User: What surface of Cdc25, a dual specificity phosphatase from Arabidopsis thaliana, does this nanobody cover?

Target: MGRSIFSFFTKKKKMAMARSISYITSTQLLPLHRRPNIAIIDVRDEERNYDGHIAGSLHYASGSFDDKISHLVQNVKDKDTLVFHCALSQVRGPTCARRLVNYLDEKKEDTGIKNIMILERGFNGWEASGKPVCRCAEVPCKGDCA

Starting binder: EVQLVESGGGLVQPGGSLTLSCAASGFTSIIIGMAWYRQAPGKKRELVAGVYRSGSTLYMDSVKGRFTISRDNAKNSVYLQMNSLRAEDTAVYYCAAYVAVSGGWERVYWGQGTLVTVSS

Computed backbone of the complex, before any changes:
Amino acid sequence: MGRSIFSFFTKKKKMAMARSISYITSTQLLPLHRRPNIAIIDVRDEERNYDGHIAGSLHYASGSFDDKISHLVQNVKDKDTLVFHCALSQVRGPTCARRLVNYLDEKKEDTGIKNIMILERGFNGWEASGKPVCRCAEVPCKGDCA
Amino acid sequence: EVQLVESGGGLVQPGGSLTLSCAASGFTSIIIGMAWYRQAPGKKRELVAGVYRSGSTLYMDSVKGRFTISRDNAKNSVYLQMNSLRAEDTAVYYCAAYVAVSGGWERVYWGQGTLVTVSS
């Protein structure tokens, strides 16, 4: 069985997606997280209901992310930076960030989004490092709670 | 099916020590991280300590220097060594496992909890 064009396409696709996303630490994000040009996208599933969240963060659960991705883009149309996170930022965060990149490339929508980032160590790292945690029940969180 | 079984809880006097264990079984996917949480009556669940697949750890400020989390990847187990226990450490302790699943997804599994009571 010879090496196919399919194998070549798979390698290119993975490399391109990996290079479009950067990481940010909780220490770097803290002074920025309430700025009007930045949106924090929490892709945790049920954890957000119990563990608190970063003030002002938007909840787009990973389990339904594909169904809501067009709504996400419309909701953040005036942002230039998106910061994704899950609990650990090891799987759900990176996966959802790559799906957003792919969605934007495929749709060729006119957005101001320039930077797509992942919060290093996720919400668990944010909380453990003593950063502020909001526990409000508002949807969406207004950012007043921390 | 993935199951998490906690053990090691019990009654201990202030200043005492306990070791909690959590054994993960029945998984066919990679555990990318494990954590201990606790919930006291009438309070919200809080993270206590976590360990990433890389071996990196994190701790709440209130337990730093007293608690140590460790992971045995060969046994798919996580441990919480709790020293210098205080009354405020009384809670049900839950093990959590973050498991990568096919398609780039992740599931969080929870144990049933083990009660730790710190009382004189």

Advisor: It covers the target's loop residues Leu88, Val91 and Arg121, along with helical surface bearing Asp51, Arg92, Arg99 and Asn124. Numbering runs sequentially along each chain, without an antibody scheme. All structures and binding changes here are computed, not measured.

User: Binder Trp105, in CDR3, rests against target Ser62 and Arg99. Tell me whether W105Y affects binding.

Advisor: It doesn't appear to in the prediction. Tyrosine keeps both contacts and hydrogen-bonds to Arg99, so the smaller ring seems an even trade. The start remains the working design.

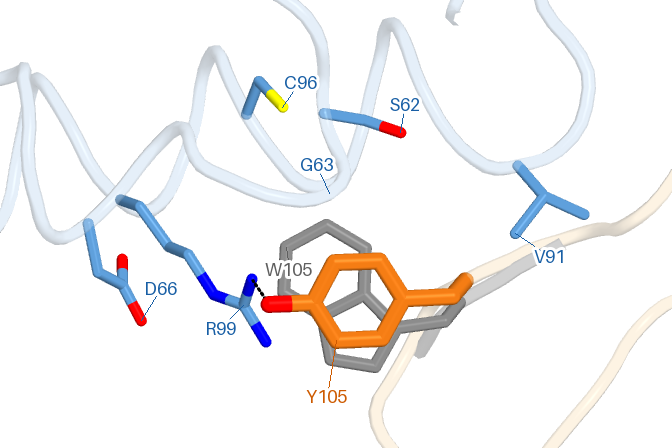
W105Y, with the old side chain gray, the new one orange, and target residues including Ser62 and Arg99 blue. Dashes in these pictures mark polar contacts in a single prediction; the text counts only contacts that most of the models share.

User: Binder Leu58 touches target Asn124 and Ala128, while binder Glu106 meets target Val91 and forms a salt bridge with Arg92. Would L58Y/E106D bind better or worse?

Advisor: Far worse, by prediction. The binder has no reliable placement, so contacts cannot say which change is responsible.

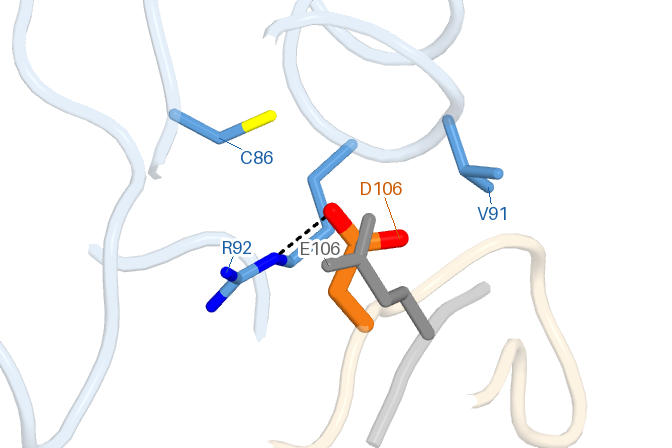
E106D beside target Cys86, Val91 and Arg92.

User: The backbones of binder Thr57 and Gly104 hydrogen-bond to target Arg121 and Thr95, respectively. Could T57F/G104T boost affinity?

Advisor: No, predicted binding falls sharply, and the pose is uncertain. Branched threonine may strain a loop shape that glycine allows, but the bulky phenylalanine could also be responsible.

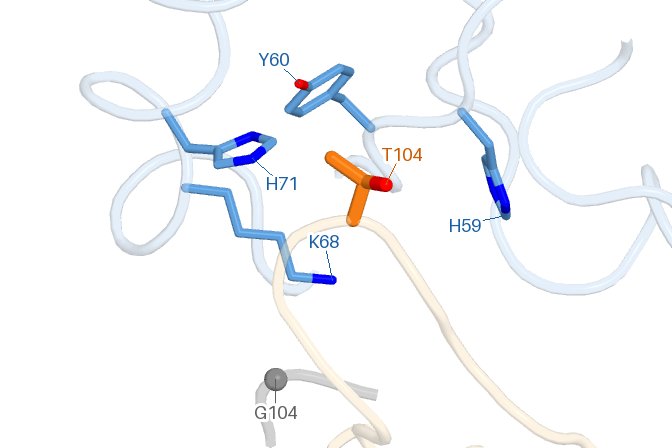
G104T, with the old binder overlaid on the new pose, near target His59, Tyr60, Lys68 and His71.

User: Binder Tyr52 lies against target Leu88, Gln90 and Arg121, hydrogen-bonding to that arginine's backbone. Does Y52L/L58F, which also replaces the leucine on target Asn124 and Ala128, bind more tightly?

Advisor: No, modelled binding is much weaker, with no dependable pose. Losing tyrosine's ring and hydroxyl may matter, though this pair doesn't separate the changes.

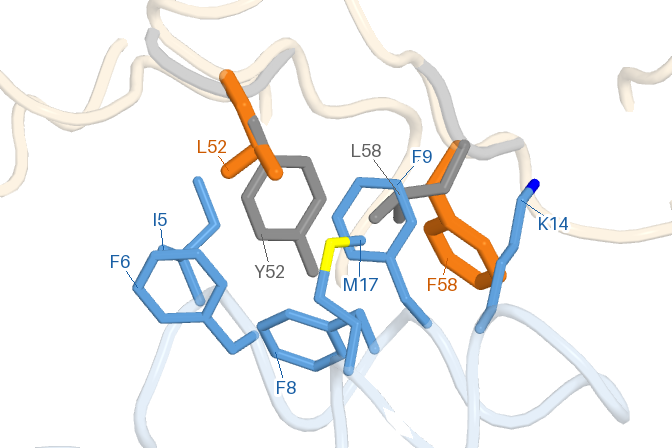
Y52L/L58F, with the old binder overlaid on the new pose, near target Phe6, Phe8 and Phe9.

User: Binder Ala100 only grazes target Val91. Tell me whether A100Q affects binding.

Advisor: It seems to: predicted binding weakens greatly. No trustworthy contacts emerge to explain it, but there may be too little room for glutamine here.

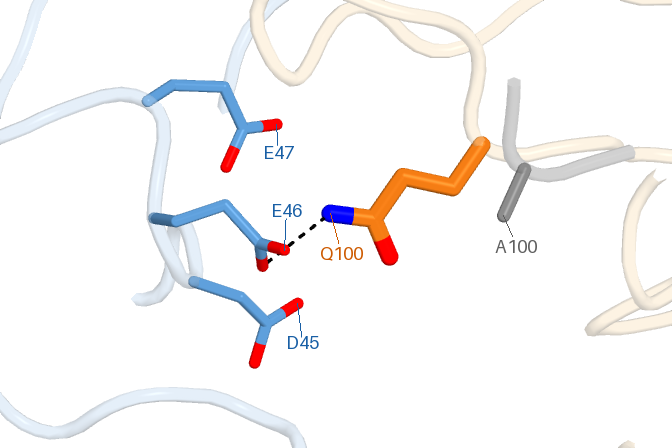
A100Q, with the old binder overlaid on the new pose, near target Asp45, Glu46 and Glu47.

User: Binder Glu106 pairs with target Arg92, and binder Val108 hardly reaches target Glu47 and Arg92. Would E106D/V108R bind better or worse?

Advisor: Far better in the model, and it becomes the working design. Binder Asp106 keeps the contact with target Val91 and the salt bridge to Arg92, adding a hydrogen bond to that arginine's backbone. Binder Arg108 lies along target Glu47 and pairs with Asp51.

Binder Arg45 gives up target Tyr50 and Asp51, and binder Tyr37 loses its bond to target Asn124. A positive charge plausibly suits this acidic patch, though neither change can take sole credit from this design.

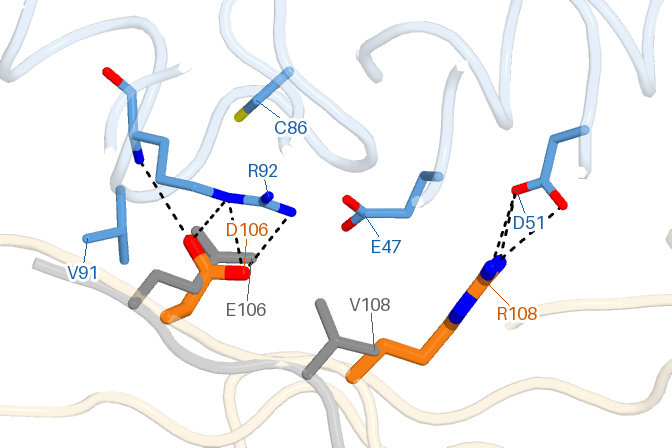
E106D/V108R with target Glu47, Asp51, Val91 and Arg92.

User: Binder Gly104 bonds to target Thr95, and binder Trp105 now touches target Ser62, Arg92, Thr95, Cys96 and Arg99. Could G104S/W105D boost affinity?

Advisor: No, it is expected to reduce binding severely. The serine touches Thr95 and hydrogen-bonds to Arg99, but the ring's packing disappears. Binder Asp105 and Asp106 both sit near target Asp45, so charge repulsion probably compounds the loss.

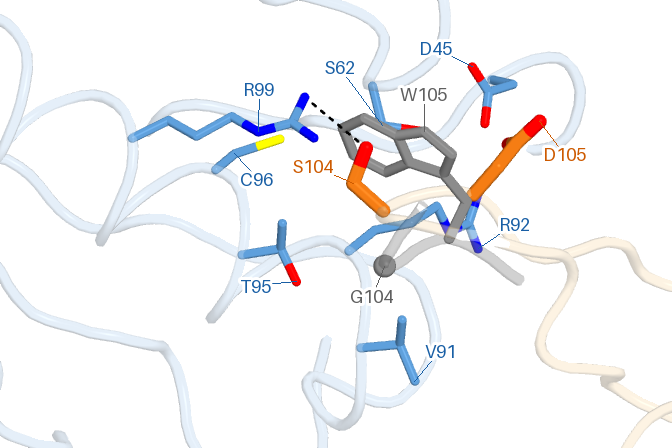
G104S/W105D among target Asp45, Ser62, Arg92, Thr95 and Arg99.

User: With binder Trp105 still spanning that patch between target Ser62 and Arg99, does W105Y tighten binding in the current working design?

Advisor: Yes, predicted binding is tighter, and the change is kept. The tyrosine touches target Asp45, Ser62 and Arg92 and hydrogen-bonds to Asp45. That bond is absent when the same change is made in the starting binder, so its value seems to depend on the neighbouring residues.

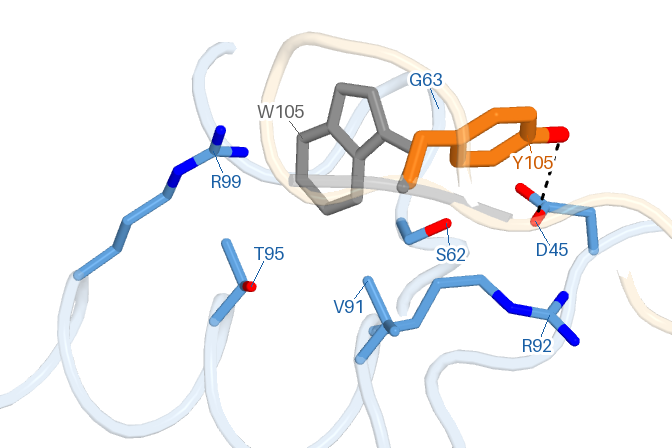
W105Y with target Asp45, Ser62 and Arg92.

User: Binder Leu58 sits on target Asn124 and Ala128, and binder Gly104 bonds to target Thr95. Would L58F/G104S bind better or worse?

Advisor: Neither; it is predicted to be about the same and isn't kept. Phenylalanine covers the same residues as leucine, and serine touches Thr95 without the backbone bond. Small gains and losses elsewhere appear to cancel.

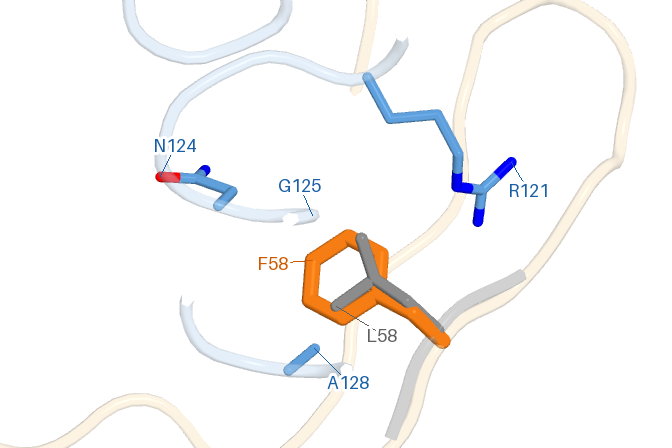
L58F beside target Arg121, Asn124, Gly125 and Ala128.

User: Binder Ile32 nestles against target Leu88 and Val91, and the backbone of binder Thr57 bonds to target Arg121. Could I32L/T57W boost affinity?

Advisor: No, the prediction is that it probably reduces binding. Tryptophan keeps the backbone bond, while leucine retains Val91 but trades Leu88 for target Gln90. Losing that hydrophobic partner may hurt, though neither change is isolated.

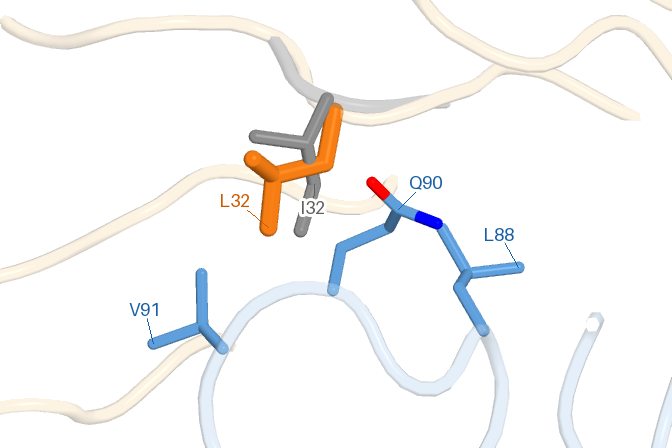
I32L with target Leu88, Gln90 and Val91.

User: Binder Tyr52 still contacts target Leu88, Gln90 and Arg121. Does Y52L alone bind more tightly?

Advisor: No, computed binding is weaker. Leucine keeps Leu88 and Gln90 but loses both the packing and the hydrogen bond with Arg121. Binder Ser56 and Leu58 lose their contacts too, suggesting that tyrosine holds CDR2 against the target.

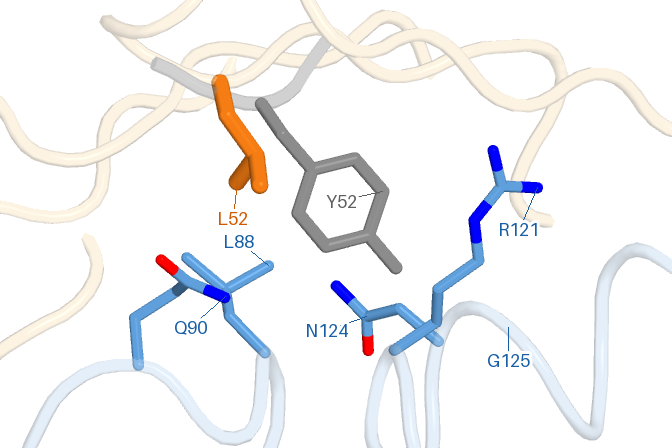
Y52L near target Leu88, Gln90 and Arg121.

User: Binder Gly104 has its backbone bond to target Thr95. Tell me whether G104S alone affects binding.

Advisor: It doesn't appear to in the model, so glycine stays. Serine rests on Thr95, and binder Asp106 gains hydrogen bonding to target Arg92 as binder Gly103 loses its bond to target Arg99. This tolerance points to W105D as the likelier problem in G104S/W105D.

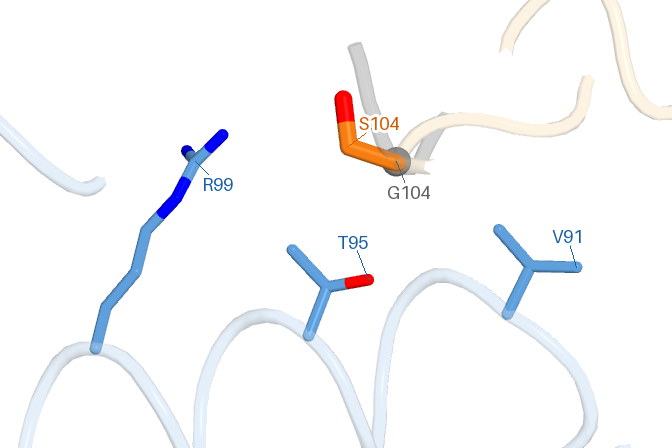
G104S beside target Val91, Thr95 and Arg99.

User: Binder Arg108 touches target Glu47 and pairs with Asp51. Would R108V bind better or worse?

Advisor: Far worse, by prediction, with no settled pose. The arginine's hold on the acidic patch therefore looks central. Valine does allow a pose in the starting binder, which has Glu106, so Asp106 may depend on Arg108. That would also fit the result for L58Y/E106D.

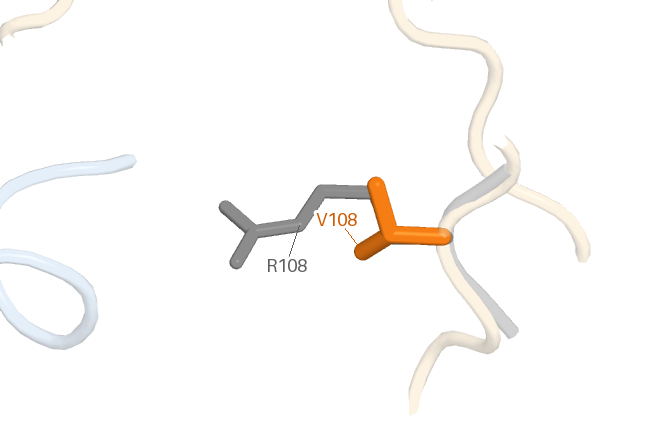
R108V, with the old binder overlaid on the new pose and no target residue close enough to draw.

User: Binder Ser56 hydrogen-bonds to target Arg121. Could S56D boost affinity?

Advisor: Yes, predicted binding improves slightly, and the change is kept. Aspartate forms a salt bridge with Arg121. The gain may be small because it replaces an existing polar contact.

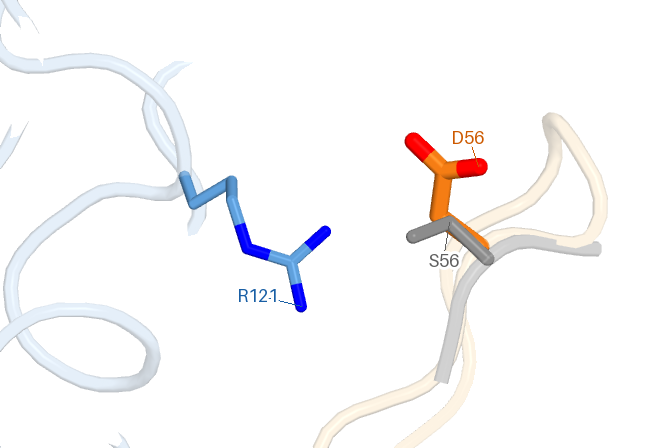
S56D with target Arg121.

User: Which design ranks best overall?

Advisor: The one carrying S56D/W105Y/E106D/V108R. It is predicted to bind far better than the start, with a confidently modelled interface.

Final binder: EVQLVESGGGLVQPGGSLTLSCAASGFTSIIIGMAWYRQAPGKKRELVAGVYRSGDTLYMDSVKGRFTISRDNAKNSVYLQMNSLRAEDTAVYYCAAYVAVSGGYDRRYWGQGTLVTVSS

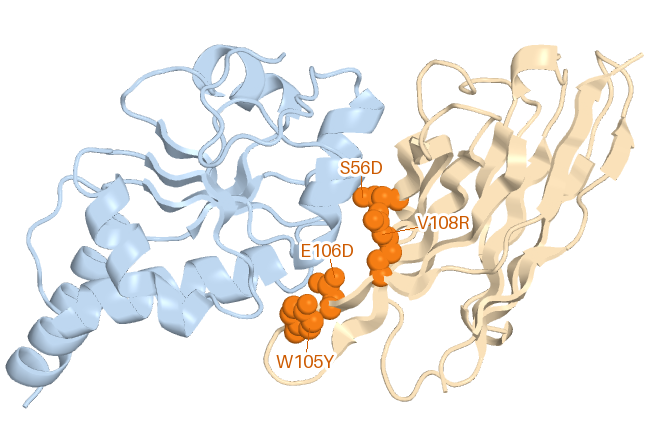
The whole final complex, with the target pale blue, the binder pale orange and side chains that differ from the start as orange spheres.

User: What does this target want from a binder?

Advisor: The predictions favor matched charges: binder Arg108 at target Glu47 and Asp51, accompanied by binder Asp106 at target Arg92, with a smaller benefit from binder Asp56 at target Arg121. They also favor rings that can hydrogen-bond, namely binder Tyr52 at target Leu88 and Arg121 and, alongside those CDR3 charges, binder Tyr105 at target Asp45.

The binder appears to tolerate leucine or phenylalanine at 58 and glycine or serine at 104. The predictions argue against removing its Arg108, placing leucine at 52 or enlarging Ala100 to glutamine. Less directly, they also disfavor an acid at 105, where it faces the target's Asp45.